# Design review: a minibinder for a TfoX N-terminal domain protein

The target is a TfoX N-terminal domain-containing protein from Comamonadaceae.

Target sequence: MSEASSQFVDFIVDRLSAIPRIARTRFFGGTGLSADATQFAMIMGSTVYFVVDKDTRPKYEELGSKCFAYDTKARRVQVRKYFEVPIEIIEDHEALAALARESVLVAQSLKKKPAGKRA

Starting binder, 66 residues: NPLSFLEALEALLNKYLMKLGGEDESDEIVDKAFDSYAEISFNAKSLEEAEKTAEKMVKELRELAQ

Predicted structure:
């Protein structure tokens, strides 16, 4: 697997200026984007994905977005916490900033420790 | 050195995500494993530590699904 084009990643990060100090990591054949050590987005090929939860996912579905999915030898795996950001949003500075801020907050909320459940 | 630490770390963590996808794990477990991948990728200081952490997390996620 290979990471997304560095030119495309640079373009997306530049458009996400509303989110301060975005860090980039290699992530599952693409690029993960983090704010304050919490990954809120990933870029696979030329597709941008933001983090959703049960409350925010319907808005993405109404836009026609799909979740990230990948194939294994056994099955097609869906990663329902990561949904596509439509090109129409990427091209709309205020809409993109709003969804990006929401994604950061959702990602931080989902990062709650599972320690109590593990016990 | 043709292989950087970051490339090796990615390859290791990809292996664990691919394994989970091959074992018919629930969507919730896969989602949490992606969170763990991101955290390990951001914080790991050695491949040995990352591997041990990834193995432990897979085991713990499966126990939570029960």
């Amino acid at each position: 697997m290979s990471e997304a084009s560095s030119q495309f990643v640079d373009f997306i990060v530049d458009r996400l200026s509303a989110i301060p100090r975005i860090a980039r990591t290699r992530f599952f054949g693409g690029t993960g984007l983090s704010a304050d050590a919490t990954q809120f987005a990933m870029i696979m090929g030329s597709t941008v994905y933001f983090v959703v939860d049960k409350d925010t996912r319907p808005k993405y579905e109404e836009l026609g977005s799909k979740c990230f999915a990948y194939d294994t030898k056994a099955r097609r795996v869906q990663v329902r916490k990561y949904f596509e950001v439509p090109i129409e949003i990427i091209e709309d500075h205020e809409a993109l900033a709003a969804l990006a801020r929401e994604s950061v907050l959702v990602a931080q909320s989902l990062k709650k420790k599972p320690a109590g459940k593990r016990a | 050195n043709p292989l950087s630490f970051l490339e090796a770390l990615e390859a290791l963590l990809n292996k664990y995500l691919m394994k989970l996808g091959g074992e018919d794990e629930s969507d919730e477990i896969v989602d949490k494993a992606f969170d763990s991948y991101a955290e390990i990728s951001f914080n790991a200081k050695s491949l040995e530590e990352a591997e041990k952490t990834a193995e432990k997390m897979v085991k713990e996620l499966r126990e939570l699904a029960q």

The site spans target strands and loops, combining hydrophobic Phe27, Phe28, Tyr70, Val77 and Val79 with basic Arg26, Arg75, Arg80 and Lys81. The binder meets it with helices 1 and 2.

All structures and outcomes here are computed predictions, not experimental findings. Each mutant is built on and compared with the reference, the best binder so far.

## 1. p.Glu7His + p.Glu10Asp

The modelled interface deteriorates, and the starting design remains the reference. Both helix 1 glutamates form salt bridges with target Arg26, and Glu10 also hydrogen-bonds to the target's Gly29 backbone. The mutant cannot be placed reliably, so weaker pairing with the arginine is only an inference.

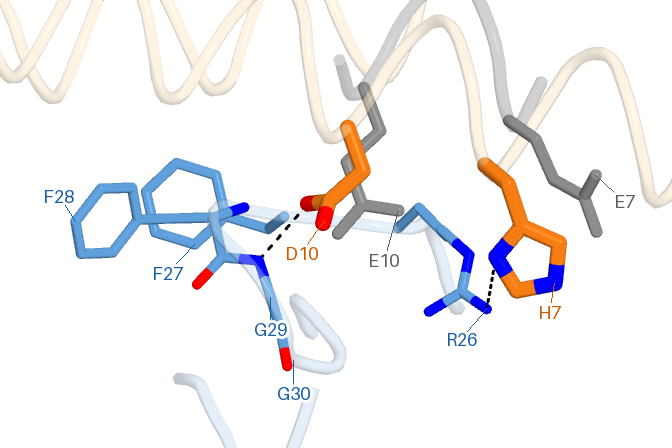
Binder p.Glu7His + p.Glu10Asp, with old side chains gray, new ones orange and target residues, including Arg26 and Gly29, blue. Dashes in these pictures mark polar contacts in a single prediction; only those that persist from model to model count as bonds in the text.

## 2. p.Leu17Phe + p.Phe34Tyr

This pair makes the modelled interface deteriorate sharply. In the reference, binder Leu17 rests on target Phe28, while binder Phe34 sits among target Phe27, Phe28, Phe68, Tyr70, Val79 and Tyr82. Extra bulk or a buried hydroxyl may suit this cluster poorly, but the mutant's position is uncertain.

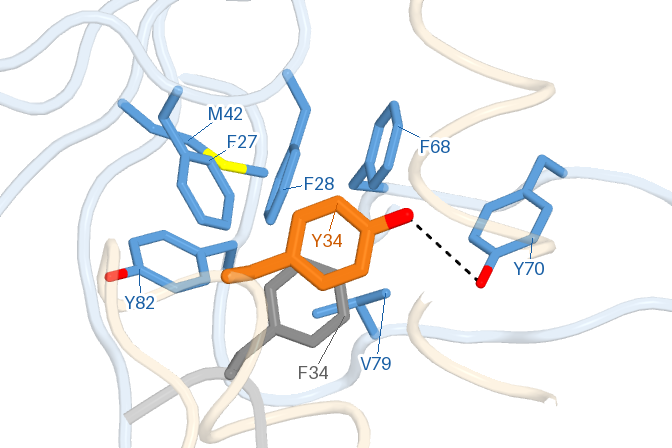
Binder p.Phe34Tyr among target Phe27, Phe28, Tyr70 and Val79.

## 3. p.Glu7Asp + p.Phe34His

A large deterioration of the modelled interface follows, with no dependable binding geometry. Aspartate shortens the acid reaching target Arg26, and histidine brings polarity to the hydrophobic cluster. Either could be responsible.

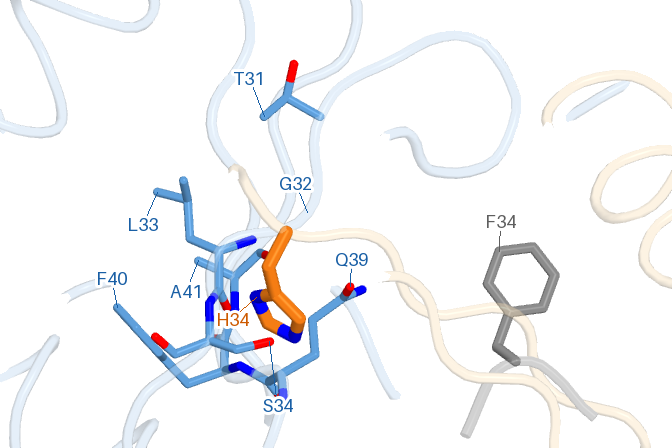
Binder p.Phe34His, overlaid on the reference pose, with target Leu33, Gln39 and Phe40.

## 4. p.Glu10Leu + p.Leu17Arg

The modelled interface deteriorates greatly. Leucine cannot keep the salt bridge to target Arg26, and arginine puts a charge where the binder met target Phe28. Both mismatches are plausible causes, though the prediction is too uncertain to show new contacts.

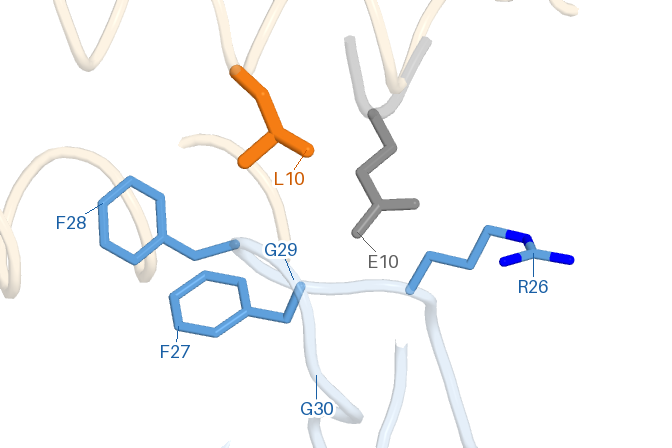
Binder p.Glu10Leu, superimposed on the reference pose, with target Arg26, Phe28 and Gly29.

## 5. p.Glu10His + p.Asp35Leu

Here the modelled interface deteriorates severely. The substitutions remove acids that pair with target Arg26 and Lys81, one on each contacting helix. Losing both may explain why no convincing arrangement emerges.

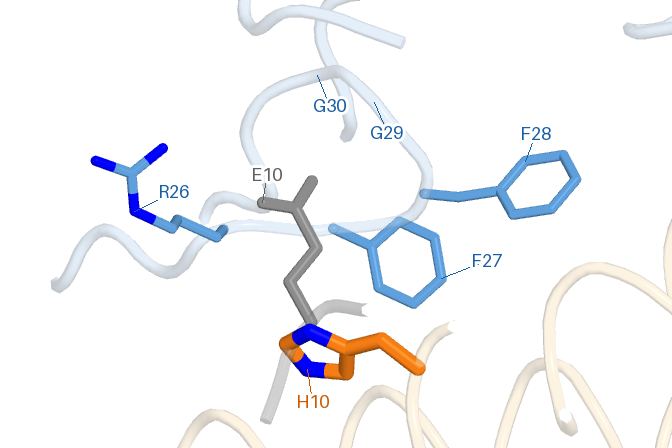
Binder p.Glu10His, laid over the reference pose, with target Arg26 and Gly29.

## 6. p.Asp35Glu + p.Leu64Tyr

The modelled interface is essentially unchanged, and neither substitution is kept. Binder Glu35 preserves the salt bridge to target Lys81 without the aspartate's packing, suggesting that charge matters more than length here. Binder position 64, in helix 3, makes no lasting target contact with either side chain.

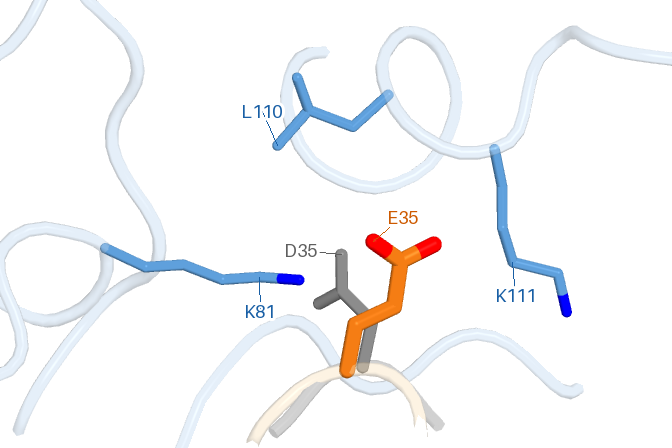
Binder p.Asp35Glu with target Lys81, Leu110 and Lys111.

## 7. p.Leu6Pro + p.Gly21Ile

The modelled interface improves greatly, and this mutant becomes the reference. In helix 1, Pro6 lies against target Arg26, which leucine only grazed. Binder Ile21 packs against target Val77, replacing the glycine's backbone hydrogen bond to target Arg75.

The added nonpolar contact may outweigh what binder Met18 loses against target Phe28, Tyr70 and Thr72, although neither substitution can be credited alone.

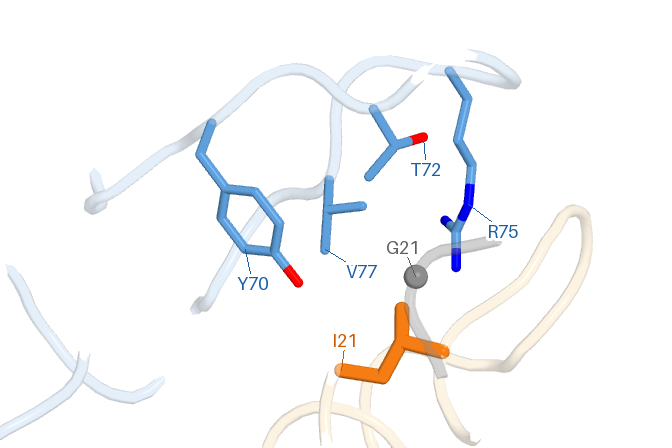
Binder p.Gly21Ile with target Tyr70, Thr72, Arg75 and Val77.

## 8. p.Asp35Glu + p.Tyr37Ser

Together these make the modelled interface deteriorate steeply. Binder Tyr37, in helix 2, covers target Phe27 and Phe28 and hydrogen-bonds to the latter's backbone; serine holds no persistent contact. Binder Glu35 loses target Lys81 and only brushes target Lys111. Since mutant 6 tolerates that glutamate, the missing ring is the likelier cause.

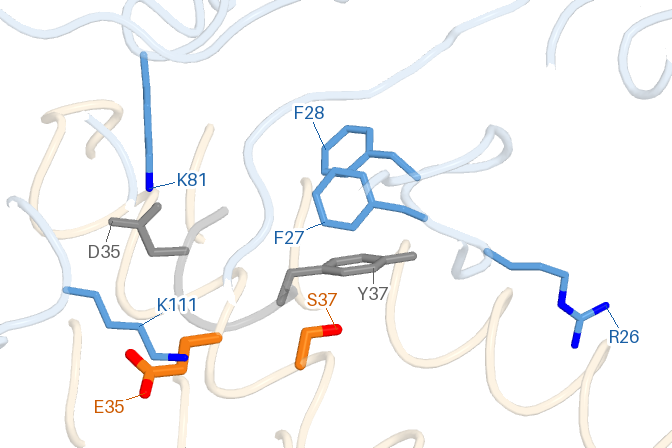
Binder p.Asp35Glu + p.Tyr37Ser with target Phe27, Phe28, Lys81 and Lys111.

## 9. p.Glu10Asp + p.Asp24Ile

The modelled interface holds about level, so the reference stands. Binder Asp10 gives up the salt bridge but touches target Arg26, Phe27 and Phe28, hydrogen-bonding to the target backbone at Phe28 and Gly29. In the binder loop, Ile24 takes over backbone bonding to target Arg75 from binder Glu23 and Glu25. Gains and losses may cancel, and the shorter acid at position 10 appears tolerable in this setting.

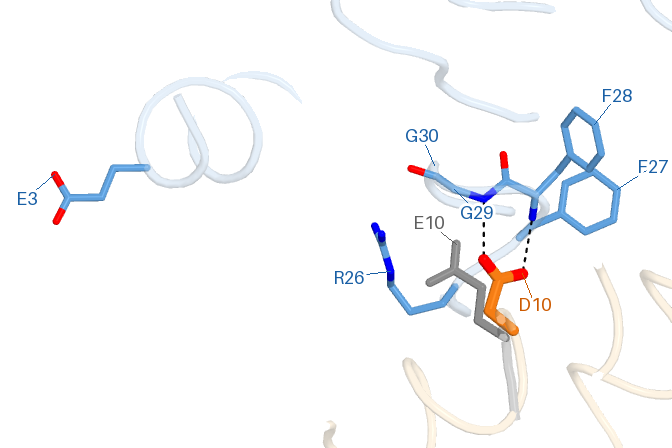
Binder p.Glu10Asp with target Arg26, Phe27, Phe28 and Gly29.

## 10. p.Glu23Ala + p.Glu25Ser

With this pair the modelled interface improves, and both substitutions carry forward. At the end of helix 1, Ala23 only skims target Ala74 and Arg75, where glutamate made packing contact and a backbone hydrogen bond. Binder Ser25 keeps the loop's backbone bond to target Arg75. These contacts do not explain the gain.

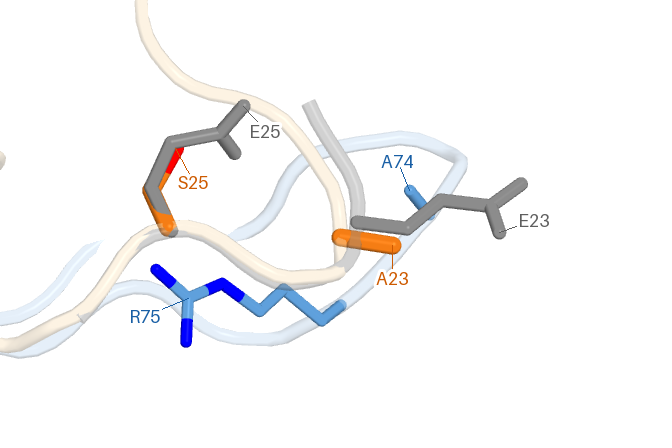
Binder p.Glu23Ala + p.Glu25Ser with target Ala74 and Arg75.

## 11. p.Asp24Val + p.Phe42Ile

The modelled interface improves, making this the new reference. In helix 2, Ile42 retains contact with target Ser34 and Ala37 and adds target Gln39. Binder Val24 supplies a backbone bond to target Arg75 in place of binder Gly22 and Ser25, while binder Asp27 loses a salt bridge to target Arg80. The benefit could come from a closer fit of isoleucine, the altered loop, or both.

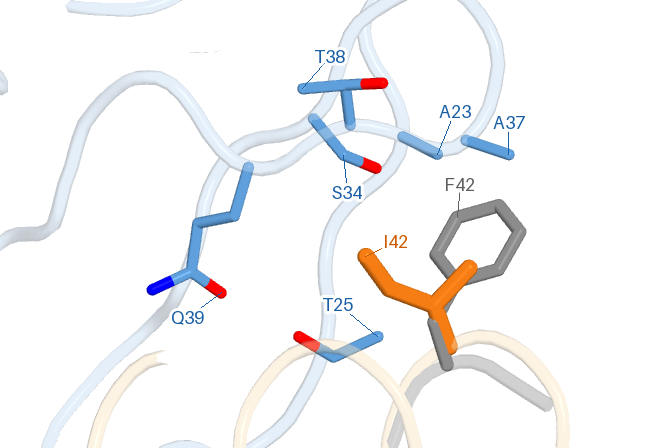
Binder p.Phe42Ile with target Ser34, Ala37 and Gln39.

## 12. p.Ala38Val + p.Ser41Gln

The modelled interface deteriorates substantially. Binder Val38 meets target Phe27 and Gln39 as alanine did. Binder Gln41 keeps the bond to the target's Arg26 backbone and adds packing and a hydrogen bond with target Thr25, while binder Ile42 loses target Ser34. Larger side chains may crowd helix 2 against the strands, but the contacts hardly account for so large a decline.

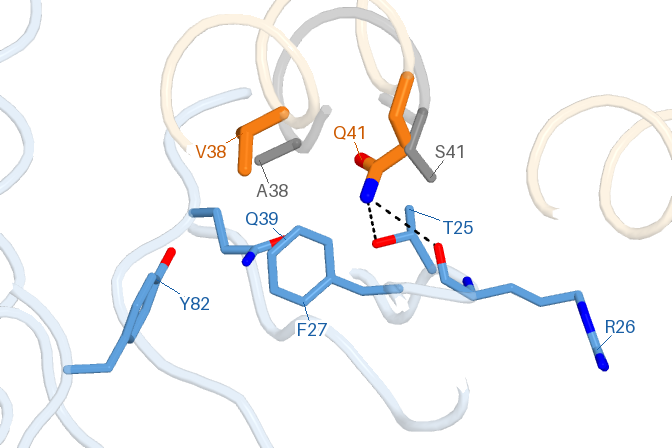
Binder p.Ala38Val + p.Ser41Gln with target Thr25, Arg26, Phe27 and Gln39.

## 13. p.Asp35Glu + p.Tyr37Ile

There is little net change in the modelled interface, and the reference is retained. Binder Glu35 pairs with target Lys81 and Arg118. Binder Ile37 keeps target Phe27 but loses both interactions with target Phe28. Comparison with the serine of mutant 8, on an earlier reference, suggests that hydrophobic bulk matters more here than the tyrosine's hydrogen bond.

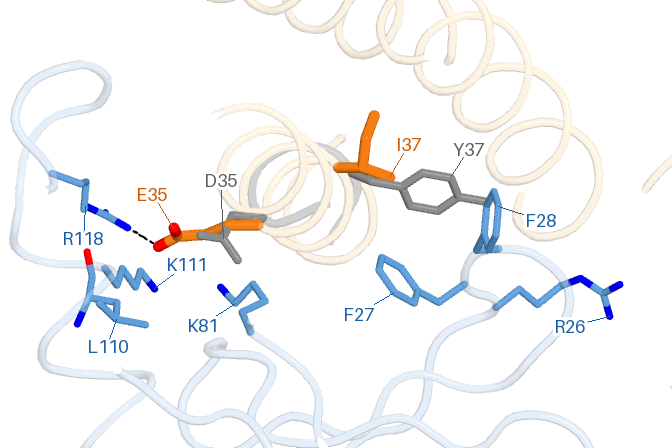
Binder p.Asp35Glu + p.Tyr37Ile with target Phe27, Phe28, Lys81 and Arg118.

## 14. p.Asn1Gln + p.Val30Ala

The result is a marked deterioration of the modelled interface. Binder position 1 has no stable target contact before or after. In helix 2, Val30 sits against target Val77 and Val79, whereas alanine scarcely reaches that strand. Binder Ile21 also shifts from target Val77 to Tyr70, and binder Asn14 loses target Phe28. An underfilled hydrophobic contact is the probable cause.

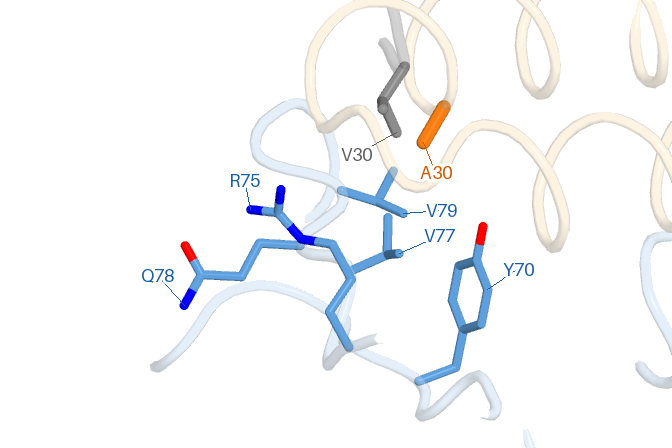
Binder p.Val30Ala with target Tyr70, Val77, Gln78 and Val79.

## 15. p.Glu10His + p.Phe34Asn

The modelled interface deteriorates heavily, leaving the binder's placement unresolved. The mutant lacks both an acid paired with target Arg26 and the ring contacting target Phe27, Phe28, Tyr70 and Val79. Small, polar asparagine is probably a poor replacement, though the two effects cannot be separated.

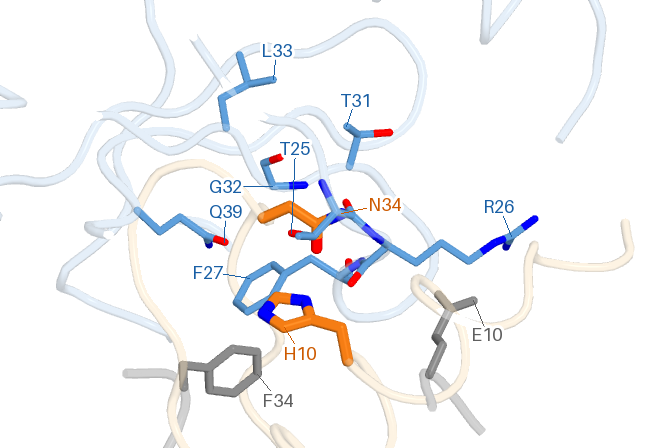
Binder p.Glu10His + p.Phe34Asn, overlaid on the reference pose, with target Arg26, Phe27 and Gln39.

## 16. p.Glu10Tyr + p.Asp35Pro

These substitutions cause the modelled interface to deteriorate sharply, and neither is kept. The acids paired with target Arg26 and Lys81 at these positions are gone, as in mutant 5, and proline may also distort helix 2. No trustworthy geometry is available to confirm either explanation.

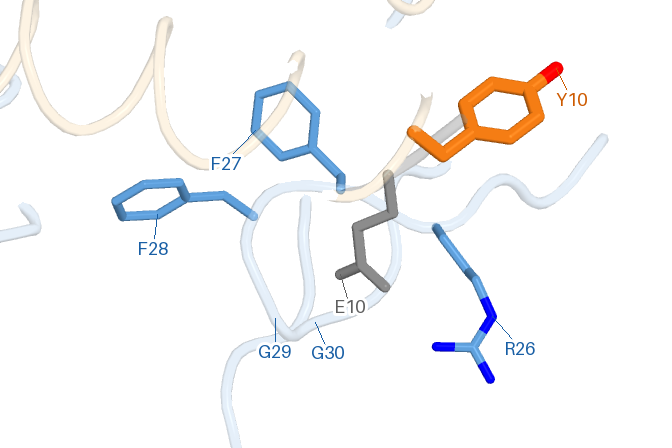
Binder p.Glu10Tyr, superimposed on the reference pose, with target Arg26, Phe28 and Gly29.

## The preferred design and what the target wants

Mutant 11 ranks best, with a confidently modelled interface far better than that of the starting binder. It carries p.Leu6Pro + p.Gly21Ile + p.Glu23Ala + p.Asp24Val + p.Glu25Ser + p.Phe42Ile.

Final sequence: NPLSFPEALEALLNKYLMKLIGAVSSDEIVDKAFDSYAEISINAKSLEEAEKTAEKMVKELRELAQ

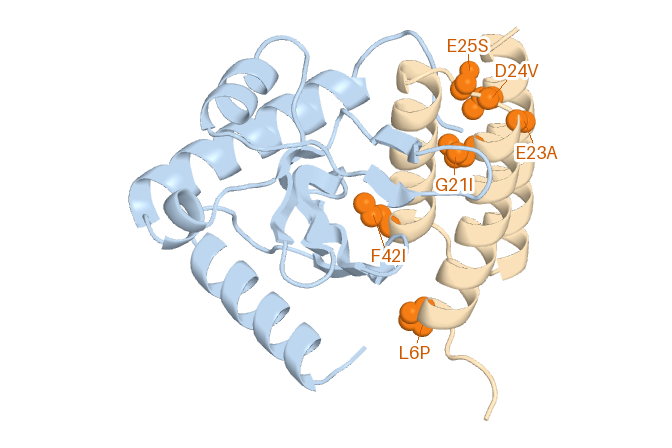
The whole final complex, with the target pale blue, the binder pale orange and side chains that differ from the start as orange spheres.

The predictions favor a hydrophobic binder face: Phe34 in the target's aromatic cluster, Leu17 against target Phe28, Val30 and Ile21 at the target's valines, and tyrosine or isoleucine at 37 against target Phe27. Around it, they favor binder acids at 7 and 10 near target Arg26 and at 35 near target Lys81. Either acid can serve at 10 or 35, depending on context.

The best-ranked binder also keeps Ala38 and Ser41 small, carries Pro6 and Ile42, and has uncharged residues at 23 to 25, where its backbone engages target Arg75. Because the substitutions come in pairs, these individual preferences remain inferences. On the binder, the predictions argue against more polar residues at 34, a very small side chain at 30 or 37, enlarging 38 and 41 together, and removing the acids at both 10 and 35.